# A nanobody against a GntR-type protein from Thermoanaerobaculum

The surface this nanobody covered ran from the target's N-terminus across a proline-rich loop to two short stretches of helix, with leucines set among polar side chains. The target was an HTH GntR-type domain-containing protein from Thermoanaerobaculum, possibly just one domain of it. Every structure and binding outcome here came from computer prediction, and none from experiment.

Target sequence: MNLNLDPTDPTPLWSQLAQRLRELVATGRLAPGDPVPSVRVLARQLTLNPATVSKALQALVAEGVFTVRRGEGTFVAPDPPRMSDQQRRQALAKAAFGYAVQARTLRASLGEAQDALAQQWAQLDQNRGEP

Starting nanobody: QVQLQESGGGLVQAGGSLRLSCAVSGIIFYELTMYWYRQAPGKQRELVAIIHLFGGTDYADSAKGRFTISRDNTKNTVYLQMDNLKPEDTAVYYCNAEGVDGSYWGQGTQVTVSS

A model of the two together, with the target as the first chain:
Amino acid sequence: MNLNLDPTDPTPLWSQLAQRLRELVATGRLAPGDPVPSVRVLARQLTLNPATVSKALQALVAEGVFTVRRGEGTFVAPDPPRMSDQQRRQALAKAAFGYAVQARTLRASLGEAQDALAQQWAQLDQNRGEP
Amino acid sequence: QVQLQESGGGLVQAGGSLRLSCAVSGIIFYELTMYWYRQAPGKQRELVAIIHLFGGTDYADSAKGRFTISRDNTKNTVYLQMDNLKPEDTAVYYCNAEGVDGSYWGQGTQVTVSS
């Protein structure tokens, strides 16, 4: 499983997992109404204690990101909360910094880096719409 | 009954591309880790690519940079896009699903890359 969980990070694994799942919902990789794999499946596939996974899912349910349908499992909520504008800006800045460092290591100009990003953005729109 | 059905194989010239598909039925697809394996004549079956529950991927060294695994949970289908194909890529390609209750295999699809 490639969710980039890091046991050496001081952030607890349940909190890391909750954040990665929140990001999947925010980016549309998990859409409203989508089913979420069970605690048993996630724990096995991520090599995590089931209690860790359960705690992450419970946090996302309490936050309104996921909802539980009794007897059916866990689903992405129909209208999950949006990031605040400040949270959204901070997340973009963090990602942009990592990209900028890499682009400068490659000796790209700002214009070259911007053009490469724009092209990849356009690719995502084409792939998302594919039948 | 669980079924994995590969398609998209065929004959292609070196440098060309193919896209393999594997349609899955009879099991909850979004709970599966999906794999592509290949087996050339006289060789052991070898892993090519993995795609995990939420789309994270891993590749064998021989595939890295040329092959792309992807999945569509709405179509219950996993794909292998193979670019810049080489004669060494000639093999039967197999789709494999790993769930909590077992492992399932497709019948395979032949890929032949001519020089």

Numbering runs sequentially along each chain, without an antibody scheme, and all mutations were in the binder. At the start, CDR1 lay against the target's Pro35, Pro37 and Val41, CDR2 set Phe54 among the target's leucines, and CDR3 reached the target's Arg40. This design was the first running best.

## 1. His52Lys + Leu53Val + Thr57Trp

We began in CDR2. His52 packed against the target's Met1 and hydrogen-bonded to its backbone, Leu53 rested on the target's Pro37 and Gln45, and Thr57 had no steady partner.

This variant was expected to be a weaker binder, and it was dropped. No reliable pose emerged, so the contacts could not tell us which mutation was responsible.

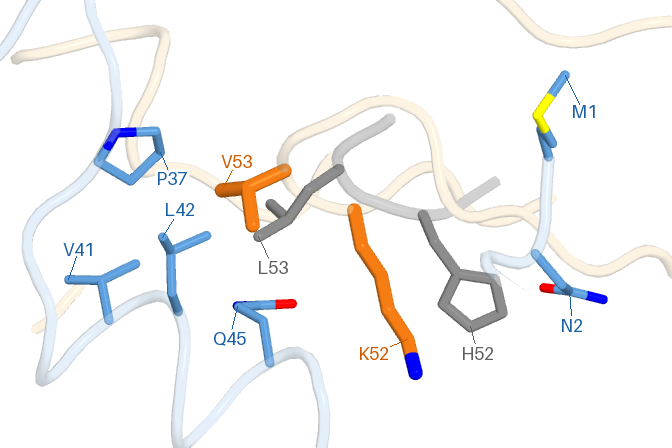
Leu53Val and His52Lys near the target's Met1, Pro37 and Gln45, with old side chains in gray, new ones in orange and target residues in blue. Each close-up shows one of several predicted models, with close polar atoms joined by dashes; the text goes by what most predictions agree on, which may be fewer bonds.

## 2. His52Lys + Leu53Val + Gly56Leu

The same mutations at 52 and 53, the positions facing the target's Met1, Pro37 and Gln45, were now paired with a leucine in place of Gly56, which made no consistent contact.

The prediction was for a stronger binder, and this became the running best. The pose shifted. Leu56 covered the target's Met1, Asn2 and Leu3, while Val53 packed on its Pro37, Leu42 and Gln45. Lys52 only grazed the target. The backbones of the binder's Val53 and Glu31 hydrogen-bonded to the target's Gln45, and Thr57 bonded to the target's Met1 backbone. In exchange, Phe54 stopped packing on the target's Leu3, and Val100 on its Val41.

Since the previous variant shared two mutations, the difference lay in adding Leu56, keeping Thr57, or both. Plausibly, leucine buried a greasy N-terminal patch that glycine could not reach.

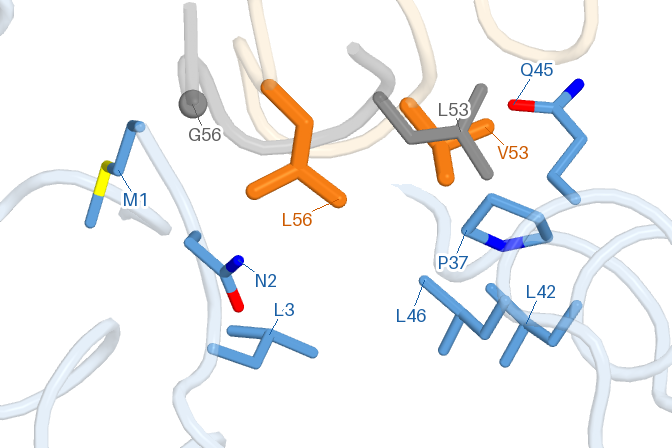
Leu53Val and Gly56Leu beside the target's Met1, Asn2, Leu3, Pro37, Leu42 and Gln45.

## 3. Gly55Lys + Leu56Ile + Glu98Ser

In CDR2, Gly55 brushed the target's Met1 and Leu56 covered its first three residues. In CDR3, Glu98 formed a salt bridge with the target's Arg44.

Expected binding was about the same, so the running best stayed. Lys55 skimmed the target's Arg29, Ile56 kept only its Leu3, and Ser98 touched nothing steadily. Thr57 also lost its bond to the target's Met1. These contacts may have been dispensable, although offsetting effects could not be excluded.

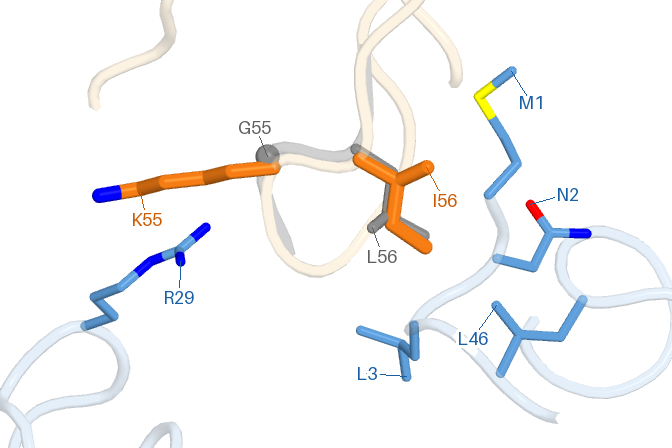
Leu56Ile and Gly55Lys with the target's Met1, Asn2, Leu3 and Arg29.

## 4. Tyr30His

Tyr30, in CDR1, lay against the target's Pro35 and Pro37. With histidine there, the variant was expected to be a weaker binder and was set aside.

His30 touched the same prolines, so the contacts alone did not explain the drop. Aromatic rings stack well on proline, and the smaller, more polar imidazole probably did so less effectively.

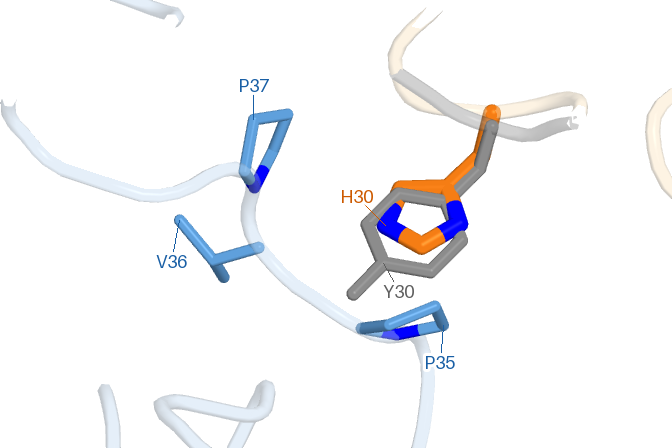
Tyr30His against the target's Pro35, Val36 and Pro37.

## 5. Thr33Ile

Thr33, also in CDR1, hydrogen-bonded to the target's Gln45. Replacing it with isoleucine gave a variant expected to be a stronger binder, and the mutation was carried forward.

Ile33 packed against that glutamine instead. Glutamine has a nonpolar stem, and covering it may have been worth more than a hydrogen bond that water could also supply.

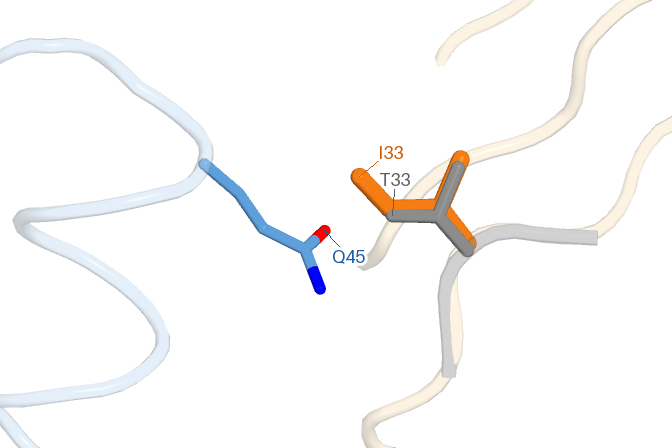
Thr33Ile next to the target's Gln45.

## 6. Ile33Gln + Phe54Val + Glu98Gln

Here Ile33 rested on the target's Gln45, and Glu98 paired with its Arg44. Phe54, in CDR2, sat among the target's Leu21, Leu24, Leu30, Pro37 and Leu42.

A much weaker binder was predicted, with no trustworthy pose, and we kept the running best. Shrinking Phe54 was a natural suspect, since valine would leave much of that hydrophobic pocket empty, but its effect was not isolated.

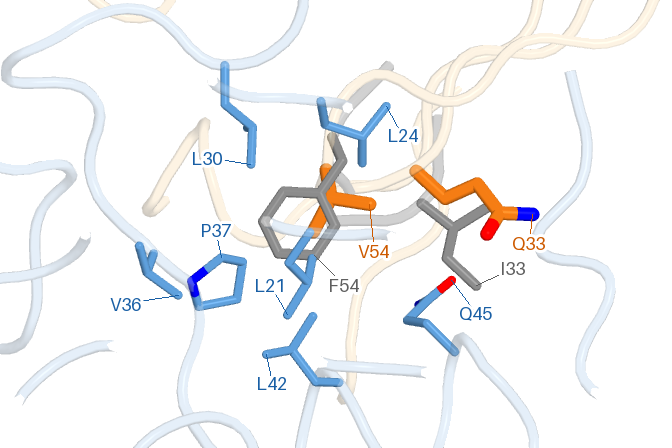
Phe54Val and Ile33Gln with the target's Leu21, Leu24, Leu30, Pro37, Leu42 and Gln45.

## 7. Leu32Ala + Asp58Asn

Both positions were peripheral. Leu32 in CDR1 only grazed the target's Gln45, and Asp58 in CDR2 had no regular contact.

The variant was expected to be a stronger binder and took over as the running best. Yet Ala32 still just grazed the same residue, and Asn58 still had no partner. The contacts offered no explanation, and neither mutation could be credited alone.

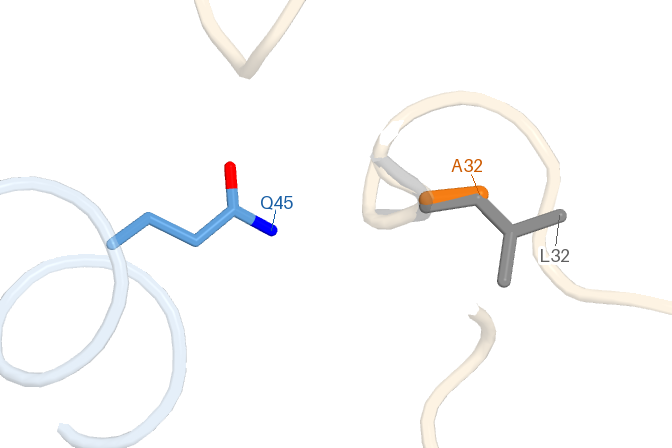
Leu32Ala near the target's Gln45.

## 8. Tyr30Ala + Thr57Gln

Tyr30 covered the target's Pro35 and Pro37, while Thr57 held its Met1 backbone through hydrogen bonds, including a backbone-to-backbone one.

Together, these mutations were expected to make a far weaker binder, and neither was kept. Ala30 scarcely reached the prolines, and Gln57 only brushed the target's Met1. Losing the ring fitted the histidine result, though the lost hydrogen bonds may have mattered too.

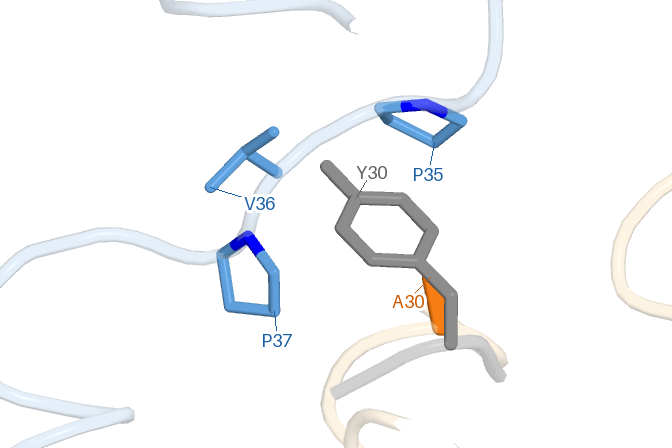
Tyr30Ala facing the target's Pro35, Val36 and Pro37.

## 9. Ile33Thr

This mutation returned Ile33, packed on the target's Gln45, to its original threonine. The variant was expected to be a weaker binder, so isoleucine stayed.

The hydrogen bond to the target's Gln45 reappeared in place of the packing. We had now seen the same preference in both directions, which supported the idea that nonpolar cover suited this spot.

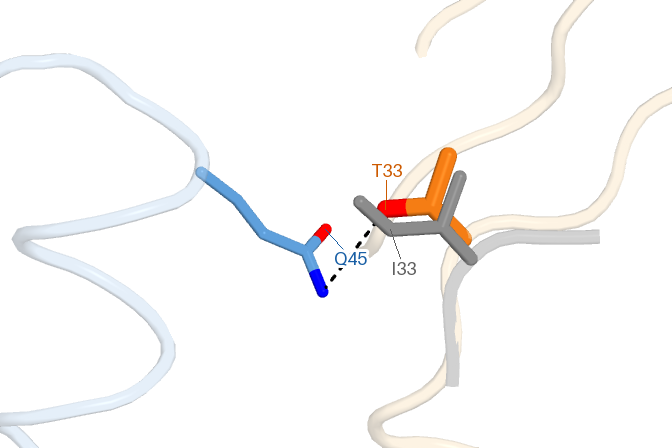
Ile33Thr beside the target's Gln45.

## 10. Val100Lys

Val100, in CDR3, made only glancing contact with the target's Val41. With lysine, expected binding was essentially unchanged, and the running best stood.

Lys100 found no steady partner. The position probably contributed little in this pose, leaving room for a charged side chain to face solvent.

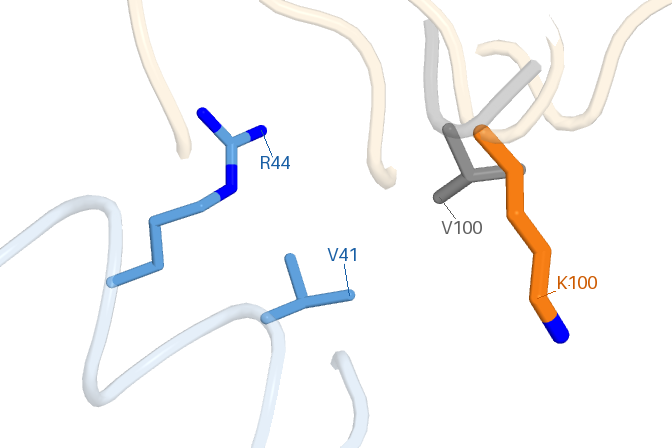
Val100Lys near the target's Val41 and Arg44.

## 11. Glu31Asn

Glu31, in CDR1, packed on the target's Pro37 and Val41 and hydrogen-bonded to its Ser38 backbone. Its own backbone bonded to the target's Gln45.

With this single mutation, a much weaker binder was expected, and glutamate was retained. Asn31 held no steady contact, and the pose shifted. Being shorter and uncharged, asparagine probably could not both lie across the nonpolar residues and reach the target's backbone.

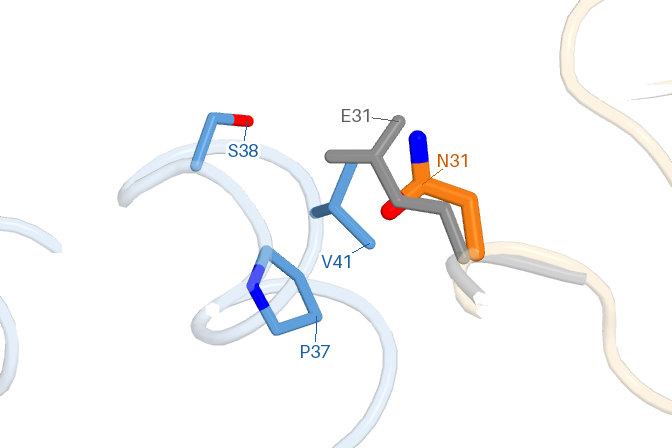
Glu31Asn with the target's Pro37, Ser38 and Val41.

## 12. Val53Leu + Gly55Tyr + Thr57Trp

All three CDR2 side chains grew. Val53 had packed on the target's Pro37, Leu42 and Gln45, Gly55 had brushed its Met1, and Thr57 had bonded to the backbone of that methionine.

The result was expected to be a far weaker binder and was discarded. Leu53 kept valine's contacts, and Tyr55 skimmed the target's Arg29 and Gly129. Trp57 packed on the target's Met1 and Pro131, keeping only the backbone-to-backbone bond. The added bulk may have strained the loop, though no single mutation could be blamed.

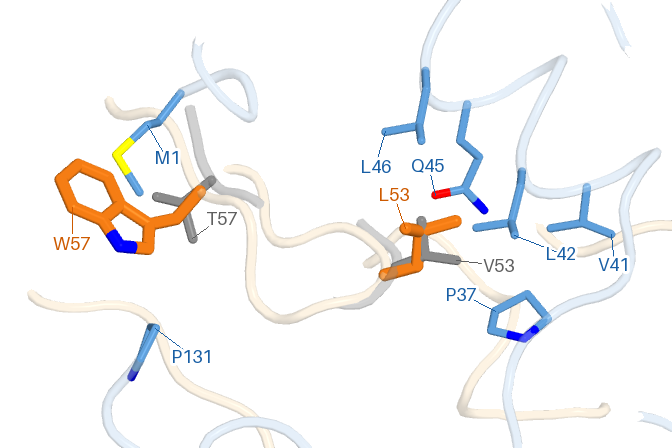
Val53Leu and Thr57Trp with the target's Met1, Pro37, Leu42, Gln45 and Pro131.

## 13. Ile33Trp + Val100Gly

Ile33 lay on the target's Gln45, and Val100 lightly touched its Val41. Predictions made this variant a much weaker binder, leaving the running best in place.

No dependable pose was found. Since position 100 had tolerated lysine, an oversized Trp33 seemed the likelier cause, although glycine could also have loosened CDR3.

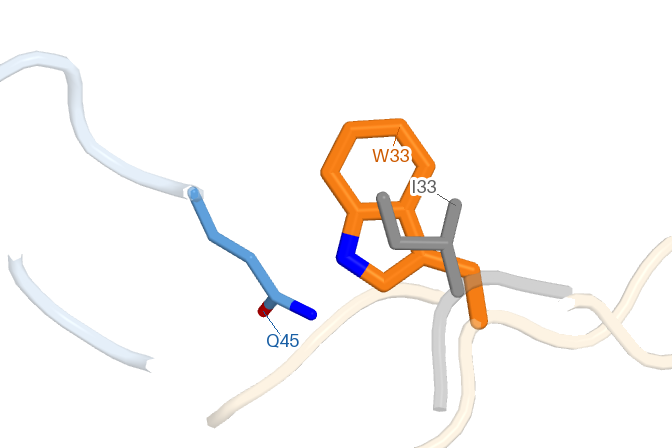
Ile33Trp beside the target's Gln45.

## 14. Lys52Arg + Gly55Tyr + Leu56Tyr

Lys52 and Gly55 grazed the target's Gln45 and Met1, respectively, while Leu56 covered its Met1, Asn2 and Leu3.

This combination was expected to be a far weaker binder and was not kept. Arg52 remained marginal, Tyr55 packed on the target's Arg29 and bonded to its backbone, and Tyr56 lay on the target's Asn2 and Leu46. Val53 gained the target's Leu46 and Phe54 its Val36, but Thr57 lost its backbone-to-backbone bond with the target's Met1. The new contacts apparently did not compensate for disturbing the N-terminal fit.

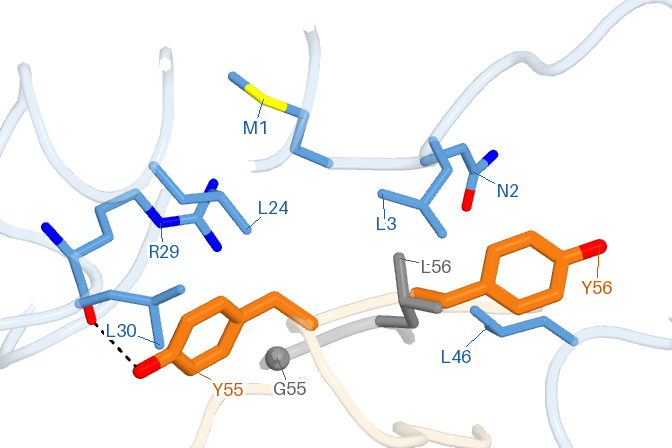
Leu56Tyr and Gly55Tyr with the target's Met1, Asn2, Leu3, Arg29 and Leu46.

## 15. Val53Tyr

Val53 fitted against the target's Pro37, Leu42 and Gln45. Tyrosine in its place was expected to give a much weaker binder, so valine remained.

Tyr53 kept the backbone bond to the target's Gln45 but packed on its Leu30, Pro37 and Leu42, all partners of the binder's Phe54. Phe54 in turn lost the target's Pro37 and picked up its Leu3. The two rings probably competed for one pocket.

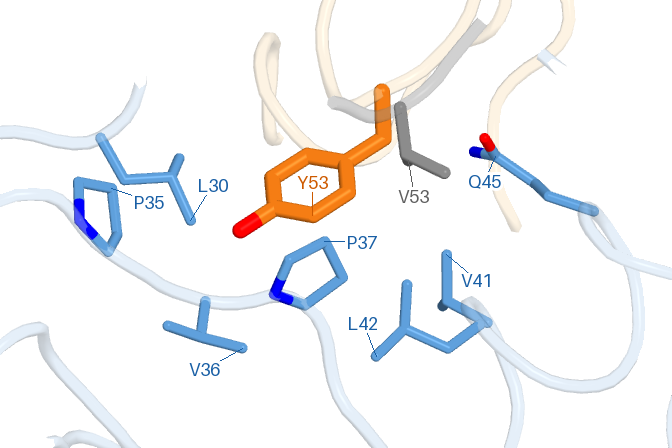
Val53Tyr among the target's Leu30, Pro37, Leu42 and Gln45.

## 16. Gly55Leu

Gly55 made only a light contact with the target's Met1. The leucine variant was expected to be a weaker binder and was dropped.

Leu55 did no more than brush that methionine, while the binder's framework Ser70 gained packing on the target's Pro131. These contacts did not explain the loss. Glycine may have suited the CDR2 turn, though lysine had been tolerated alongside other mutations.

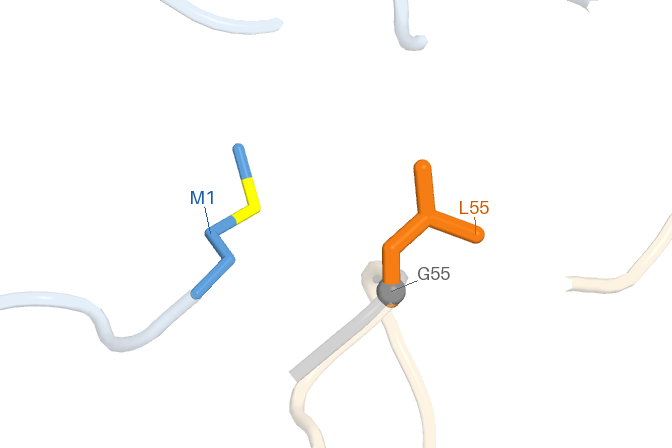
Gly55Leu near the target's Met1.

## The overall best design

Variant 7 was the overall best, carrying Leu32Ala + Thr33Ile + His52Lys + Leu53Val + Gly56Leu + Asp58Asn. It was expected to be a far stronger binder than the starting nanobody, with moderate confidence in its predicted interface.

Final nanobody: QVQLQESGGGLVQAGGSLRLSCAVSGIIFYEAIMYWYRQAPGKQRELVAIIKVFGLTNYADSAKGRFTISRDNTKNTVYLQMDNLKPEDTAVYYCNAEGVDGSYWGQGTQVTVSS

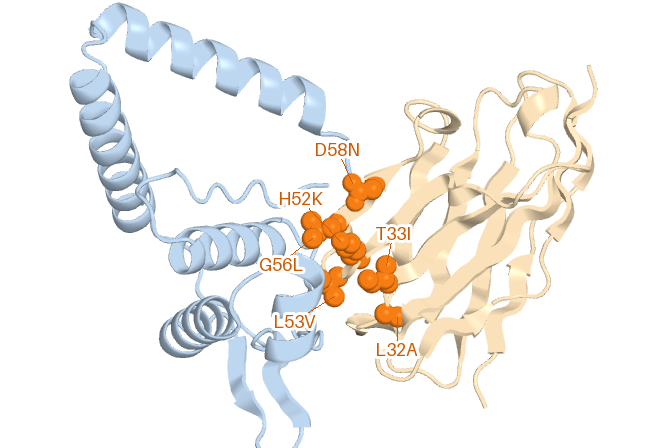
The whole final complex, with the target in pale blue, the binder in pale orange and side chains that differ from the start as orange spheres.

## What this target wanted from a binder

The predictions favored an interface carried by CDR1 and CDR2. In CDR1, that meant tyrosine at 30 over the target's Pro35 and Pro37, glutamate at 31 reaching its Ser38 backbone, and a medium-sized hydrophobic side chain at 33 against its Gln45. In CDR2, it meant a compact valine at 53 beside Phe54, which occupied the target's leucine-lined pocket. An aliphatic residue at 56 and threonine at 57 met the target's N-terminus, with glycine the safest choice at 55. CDR3 positions 98 and 100 appeared more forgiving.

The predictions disfavored shortening the side chains at 30 or 31, restoring threonine at 33, and placing tyrosine at 53. Every variant that added a large aromatic at 33, 55, 56 or 57 also fared poorly, although always with other mutations present. On this surface, the models favored side chains that fitted the available space over extra bulk.